Biochemist: What is the target, and where is the site?

Structural biologist: It is an Imm10 family immunity protein from Enterobacterales, possibly a single domain of it. The site spans strands and neighbouring loops, mixing hydrophobic and acidic side chains.

Biochemist: The target sequence is MSDMESVVRFSANFINCYTEDDVPVIGIGDDPNEPEHYIIISQFIDIDESIDESIGFQGHFFDAEVSNAISKLELNKNQLLINIKSDKMEKIKAHKIHIKIDVSKEKFQLLIEYIQNIFSQSTVVIEITNT

The starting antibody Fv is VH: QVQLVESGGGVVQPGRSLRLSCAASGFFFQIYNMHWVRQTPDRGLEWVAIIRYEEGEQFYADSVKGRFTISRDNYKNTLYLQMNSLRAEDTAVYFCARSILSRGPRVLIKYWGQGTLVTVSS VL: DIQMTQSPSTLSASVGDRVTITCRASQSISNYLAWYQQKPGKAPKLLIYKASTLQTGVPSRFSGSGSGTEFTLTISGLQPDDFVTYYCLQYDSLPTFGQGTKVEIK

Backbone model:
């Protein structure tokens, strides 16, 4: 049947955002130590390429980190939607990731700050709406 | 708070094997390059091996290549060193170490465990 | 392999002194040099990376300089806790350490 049904969906009650040696990292998942469902987004400073190529994406549903994977990111207080670039869909095994978010206001605000920080110089379309 | 706790050191005879473990906590283990470094009073610090993030490539010092195997279990947040065909010169304190968060070839060692002693003697 | 030659092996000094430790690389490593401090029975602690960048929480009396093949660690105004061992590390390629420098009380 059609690959258009390749949407990954999960719930997350854990967000950990940190910066180490100028590398911002976003971790989102269902457990702080041994998550069954998760994503990780990082912006590396030692990639001699565009900002887009410096952004790494990992998730529980595919084998290895994929750079320059995200075309669009939409965030509101209930959910995070991530659209995958067409040339990366086969490696990531998904067209879209839909994460239902249940975290504190403080954690949600930190997530906004990190998304803006990681993607500010990128070509990724960012939409943050009514929070 | 990054924590690295080594275990599995001990006294072994030459030609035998030993497996070291390093339990990691306080960071997303799978996204970091990990190292083993050893130390003796007469030779000081000697880098032994690296395993790249995820299930990445392994690289070894010439002194241990073919005898030692570095590996990782990203589900258990554990780094391993399998040491085969041990020699007297392998006697050292072995440190587990984590690099900075990086993807390029240059990997700076930043955090260290407290080490585990391996003694190879007859 | 890149060889790191660290000197001196032992350095005698007094509290308050300014001391300098040198590392020389067998080939250019640009600025990919780190300095570590190690107290007896403890793991090494990162002091400086990229030749001159102070690691967070390291006192400003520590400074690093150099590029290419010649590098120095300077401690200005030695404190009692500074009489320990220091190592350089190149990380331009697979890491290699210098032989270490023990700083001793005169």
């Amino acid at each position: 049947m059609s690959d258009m049904e390749s949407v990954v969906r999960f719930s997350a009650n854990f967000i950990n955002c940190y910066t180490e040696d100028d590398v911002p990292v976003i971790g989102i998942g269902d457990d702080p130590n041994e998550p069954e469902h998760y994503i990780i987004i990082s912006q590396f400073i030692d990639i001699d390429e565009s900002i887009d190529e410096s952004i790494g994406f990992q998730g529980h549903f595919f084998d290895a980190e994929v750079s320059n994977a995200i075309s669009k990111l939409e965030l509101n207080k209930n959910q995070l939607l991530i659209n995958i670039k067409s040339d990366k869909m086969e490696k990531i095994k998904a067209h879209k990731i839909h994460i239902k978010i249940d975290v504190s206001k403080e954690k949600f605000q930190l997530l906004i700050e990190y998304i803006q920080n990681i993607f500010s110089q990128s070509t990724v379309v960012i939409e943050i709406t009514n929070t | 708070q990054v924590q690295l706790v080594e275990s599995g050191g001990g006294v072994v005879q030459p030609g035998r094997s030993l497996r070291l473990s390093c339990a990691a906590s306080g960071f997303f283990f799978q996204i970091y390059n990990m190292h083993w470094v050893r130390q003796t009073p007469d030779r000081g610090l000697e880098w032994v091996a690296i395993i790249r993030y995820e299930e990445g490539e392994q690289f070894y010092a010439d002194s241990v290549k073919g005898r030692f195997t570095i590996s990782r279990d990203n589900y258990k947040n554990t780094l391993y060193l399998q040491m085969n065909s041990l020699r007297a010169e392998d006697t050292a304190v072995y440190f587990c170490a984590r690099s900075i968060l990086s993807r390029g070839p240059r990997v700076l060692i930043k955090y260290w465990g407290q080490g585990t002693l391996v003694t190879v003697s007859s | 392999d890149i060889q790191m030659t660290q000197s001196p092996s032992t350095l005698s000094a007094s509290v308050g002194d300014r001391v300098t430790i040198t590392c020389r690389a067998s080939q250019s490593i640009s600025n990919y040099l780190a300095w570590y401090q190690q107290k007896p029975g403890k793991a090494p602690k990162l002091l400086i990376y990229k030749a001159s960048t102070l690691q967070t929480g390291v006192p400003s009396r520590f400074s690093g300089s150099g590029s290419g093949t010649e590098f120095t660690l300077t401690i200005s105004g030695l404190q009692p806790d500074d009489f320990v061992t220091y190592y350089c590390l190149q990380y331009d390629s697979l890491p290699t350490f210098g032989q270490g420098t023990k700083v001793e009380i005169k």

Structural biologist: Numbering runs sequentially along each chain, without an antibody numbering scheme. Every structure and binding effect here is computed, not observed.

Biochemist: Are heavy-chain Y32G and R103V together bad news for binding? In CDR-H1, Y32 hydrogen-bonds to target Y18 and E20. In CDR-H3, R103 lies against target F44 and forms a salt bridge with E65.

Structural biologist: Yes, predicted binding is far worse, and the mutant has no reliable placement. Losing polar anchors at two separate patches is the likely cause, though their shares cannot be separated.

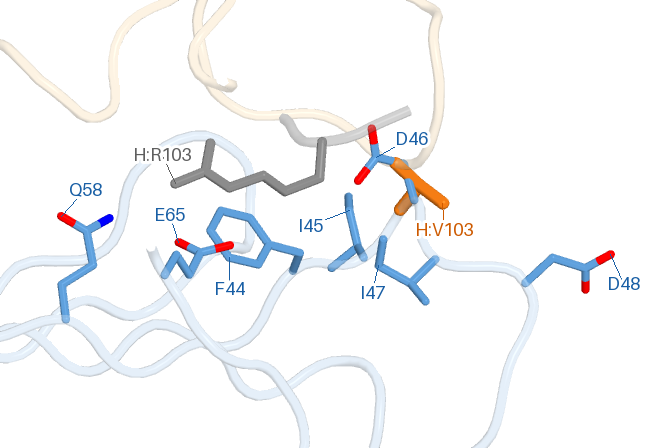
Heavy-chain R103V laid onto the earlier pose near target F44, D46 and E65, with the old side chain gray, the new one orange and target residues blue. These views use one predicted model apiece and draw its polar contacts as dashes; the text follows the consensus of the predictions, so the two can differ.

Biochemist: How would heavy-chain Y53P with L101P change engagement? Y53, in CDR-H2, rests on target E65, and L101, in CDR-H3, on target V23 and F44.

Structural biologist: Modelled engagement weakens greatly. P101 still reaches V23 and F44, but P53 makes no lasting contact, and backbone hydrogen bonds to target D46 and E65 disappear. The prolines may distort both loops.

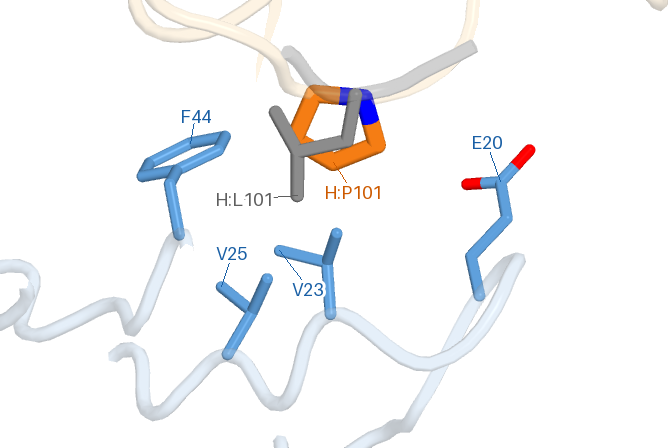
Heavy-chain L101P beside target E20, V23, V25 and F44.

Biochemist: Is heavy-chain F28A with L101F a stronger binder than the incumbent, or a weaker one? F28, in CDR-H1, covers target N16, Y18, V25, G27 and I40, while L101 meets V23 and F44.

Structural biologist: A much weaker one by prediction, with no dependable pose. Alanine probably leaves the strand surface uncovered, and phenylalanine may crowd the space that leucine fits.

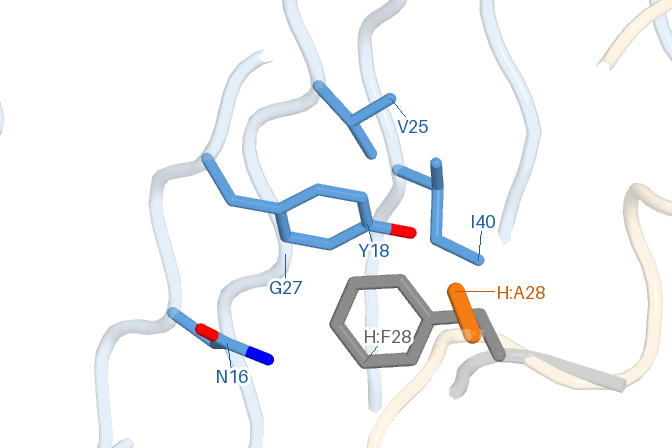
Heavy-chain F28A with target N16, Y18, V25, G27 and I40.

Biochemist: What consequence does heavy-chain F28L alone have, replacing that same ring on the target's strands?

Structural biologist: Binding is predicted to weaken. L28 keeps only target Y18 and I40, suggesting that in this setting leucine covers the patch less well.

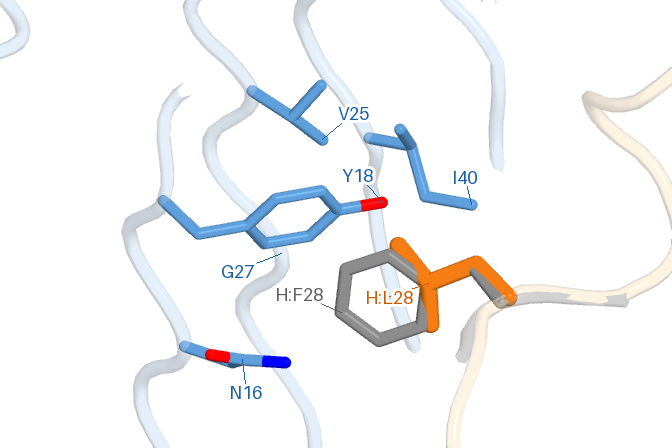
Heavy-chain F28L with target N16, Y18, V25, G27 and I40.

Biochemist: Is heavy-chain Y32E with Y53Q favourable or unfavourable? The first tyrosine bonds to target Y18 and E20, and the second leans on E65.

Structural biologist: Strongly unfavourable in the model, which finds no convincing pose. Both rings are gone, and a glutamate beside target E20 would probably be repelled.

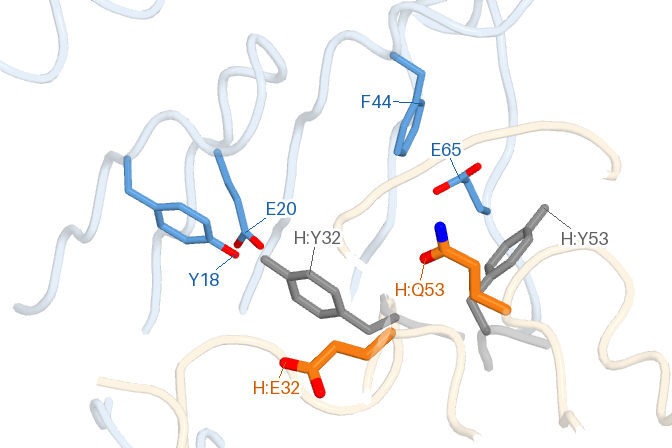
Heavy-chain Y32E and Y53Q laid onto the earlier pose near target Y18, E20, F44 and E65.

Biochemist: Is heavy-chain E55N with I100T bad news? E55, in CDR-H2, has no persistent contact, and I100, in CDR-H3, sits against target D21.

Structural biologist: No, predicted binding improves, and this becomes the incumbent. N55 grazes target A64, and T100 stays on D21. Heavy-chain Q30 gains packing on target Y38 and a backbone hydrogen bond to Q58, and heavy-chain Y53 bonds to E65, although backbone bonds to D46 and E65 are lost. Less negative charge near an acidic surface may help, as may a polar neighbour for D21, but neither replacement is isolated.

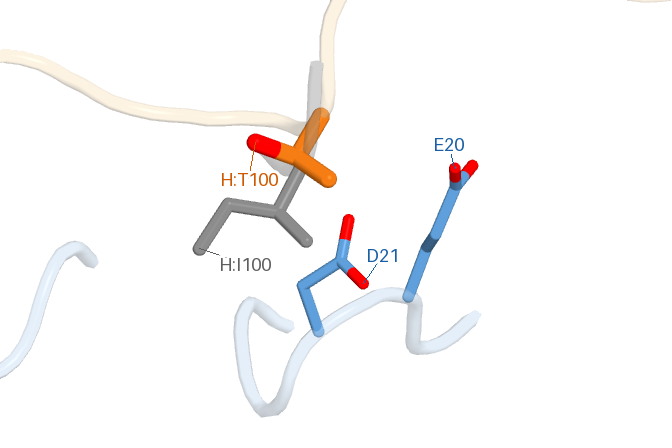
Heavy-chain I100T beside target E20 and D21.

Biochemist: How would heavy-chain Y53F change engagement? Y53 now touches target F44, Q58 and E65, hydrogen-bonding to the last.

Structural biologist: It strengthens computed engagement and is carried forward. F53 packs against F44 and E65 without that bond, and heavy-chain R103 loses one to target S67. The hydroxyl seems dispensable, but the contacts do not explain the gain.

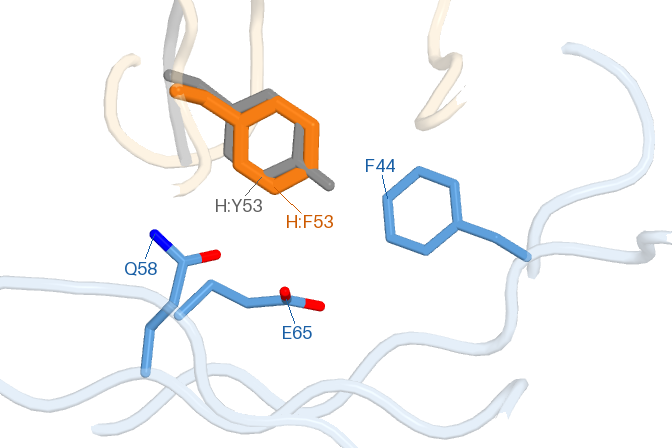
Heavy-chain Y53F with target F44, Q58 and E65.

Biochemist: Is heavy-chain F28Q with S102F stronger or weaker than the incumbent? F28 covers its strand patch, now including target F14, while S102, in CDR-H3, only brushes target F44.

Structural biologist: Far weaker by prediction, and no pose is trustworthy. Glutamine probably suits that largely hydrophobic patch poorly, and a ring at 102 may not fit.

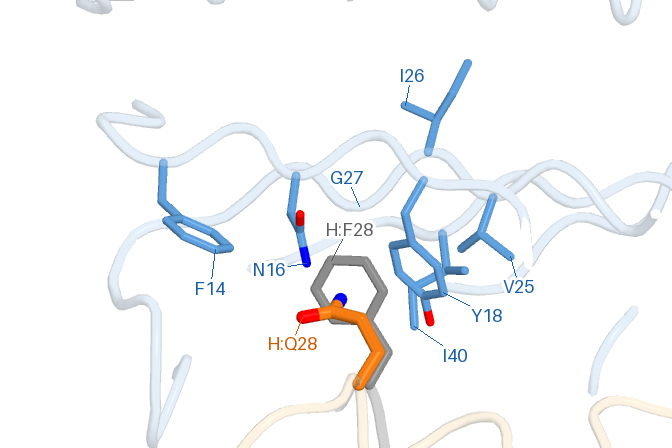
Heavy-chain F28Q with target F14, N16, Y18, V25, G27 and I40.

Biochemist: What follows from heavy-chain F28W with R103S? F28 lies on the same patch. R103 now contacts target F44, forms salt bridges with E49 and E65, and bonds to the E53 backbone.

Structural biologist: Predicted binding falls sharply, and the pose shifts. W28 leaves target Y18, V25 and I40 and reaches toward P32 and P35. S103 only skims D46 and E65, and heavy-chain Q30 loses target Y38 and Q58. Extra bulk and lost salt bridges could both contribute.

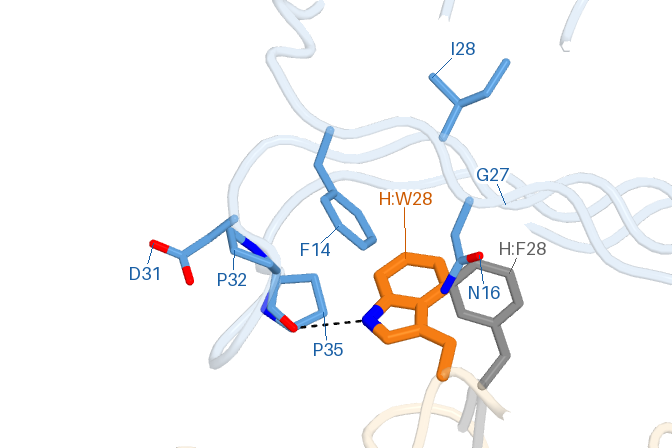
Heavy-chain F28W with target F14, N16, G27, P32 and P35.

Biochemist: Is heavy-chain E54D with R103Y favourable or unfavourable? E54, in CDR-H2, pairs backbone to backbone with target E65, and R103 bridges E49 and E65.

Structural biologist: Very unfavourable, the prediction says, with no settled pose. Tyrosine cannot supply arginine's positive charge, which is my main suspicion, though aspartate could also disturb the backbone pairing.

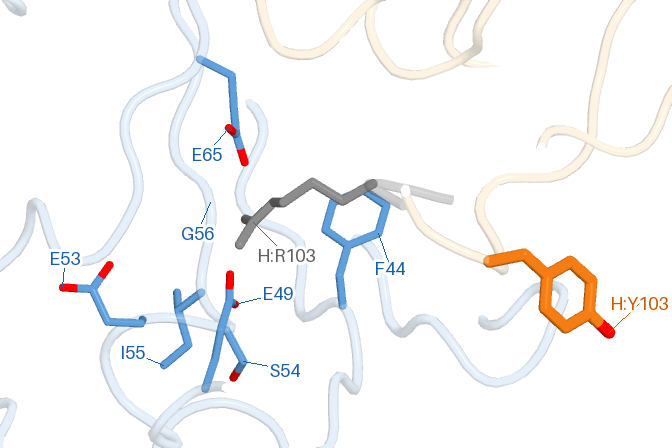
Heavy-chain R103Y laid onto the earlier pose near target F44, E49, E53 and E65.

Biochemist: Is heavy-chain F28L with Y32G bad news? F28 spans the strand patch, and Y32 bonds to target Y18 and E20.

Structural biologist: Yes, predicted binding is worse, although a pose survives. L28 touches only Y18, and G32 holds nothing steadily. Heavy-chain L101 loses target F44, and heavy-chain K110 loses its salt bridge to E20, so the tyrosine may help organise neighbouring contacts.

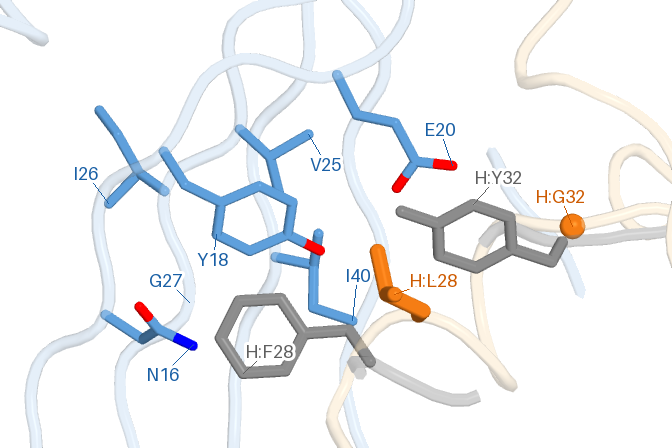
Heavy-chain F28L and Y32G with target Y18, E20, V25 and I40.

Biochemist: How would heavy-chain R98F with R103G change engagement? These CDR-H3 arginines form salt bridges, R98 with target E20 and R103 with E49 and E65.

Structural biologist: It weakens drastically in the model, leaving no credible pose. Both acidic patches lose a positive partner, which plausibly explains it.

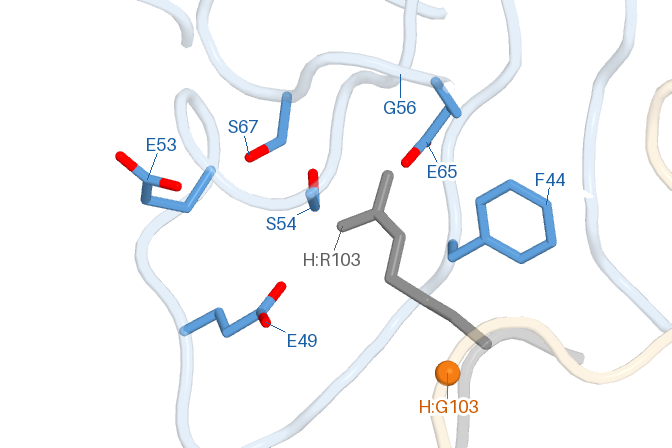
Heavy-chain R103G laid onto the earlier pose near target F44, E49, E53 and E65.

Biochemist: Is heavy-chain F28L with I31V stronger or weaker than the incumbent? F28 covers the strand patch, sharing target V25 and I40 with its CDR-H1 neighbour I31.

Structural biologist: Much stronger by prediction, and it becomes the incumbent. L28 packs on target Y18, V25 and G27, and its backbone hydrogen-bonds to Y18. V31 keeps I40. Heavy-chain Y32 gains packing on Y18, while framework Y75 reaches target E36 and framework N77 bonds to the P32 backbone. Perhaps the smaller pair lets the loop settle closer. F28L fared worse in its earlier settings, so context seems to matter, but I31V is never seen alone.

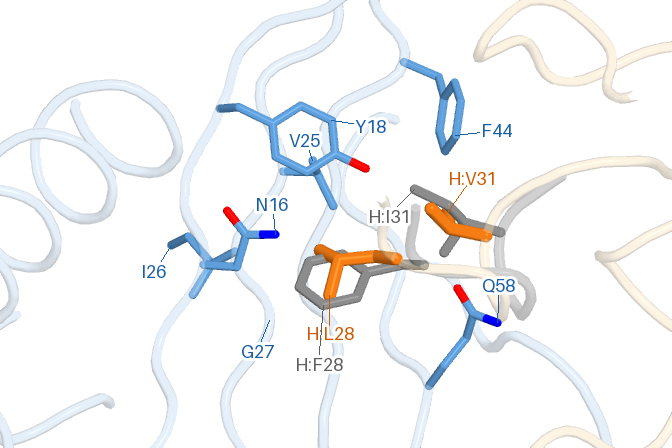
Heavy-chain F28L and I31V with target Y18, V25, G27 and F44.

Biochemist: What consequence does heavy-chain Y32S with R103D have? Y32 packs against and bonds to target Y18 and E20, while R103 engages F44, E49, E65 and S67.

Structural biologist: Expected binding becomes far weaker, without a reliable pose. Serine probably cannot match tyrosine's reach, and aspartate would put negative charge between target glutamates.

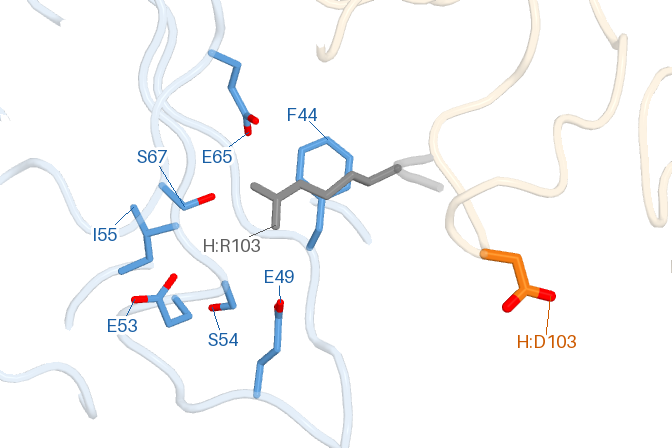
Heavy-chain R103D laid onto the earlier pose near target F44, E49, E65 and S67.

Biochemist: Which design is best overall?

Structural biologist: The one carrying heavy-chain F28L, I31V, Y53F, E55N and I100T, with the light-chain sequence unchanged. It is predicted to bind far better than the start, with a confidently modelled interface. Its sequence is VH: QVQLVESGGGVVQPGRSLRLSCAASGFLFQVYNMHWVRQTPDRGLEWVAIIRFENGEQFYADSVKGRFTISRDNYKNTLYLQMNSLRAEDTAVYFCARSTLSRGPRVLIKYWGQGTLVTVSS VL: DIQMTQSPSTLSASVGDRVTITCRASQSISNYLAWYQQKPGKAPKLLIYKASTLQTGVPSRFSGSGSGTEFTLTISGLQPDDFVTYYCLQYDSLPTFGQGTKVEIK

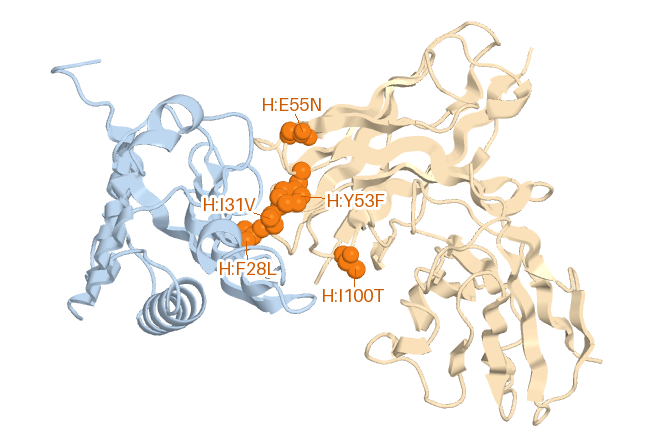
The whole final complex, with the target pale blue, the binder pale orange and side chains differing from the start as orange spheres.

Biochemist: What does this target want from a binder?

Structural biologist: The predictions favour heavy-chain contacts that combine fitted hydrophobic packing with positive charge. On the target's Y18, V25 and I40 patch, they favour heavy-chain L28 paired with V31, alongside Y32 bonding to target Y18 and E20. Around target F44, they favour heavy-chain F53 and L101. Heavy-chain R98 and K110 serve the acidic E20 and D21 patch, and R103 serves target E49 and E65. Neutral, polar heavy-chain N55 and T100 are favoured as a pair, and framework Y75 and N77 extend the interface.

The predictions disfavour combinations that remove heavy-chain Y32 or R103, put prolines at 53 and 101, or make 28 tiny, polar or oversized. Those warnings all come from paired replacements, so individual blame remains uncertain.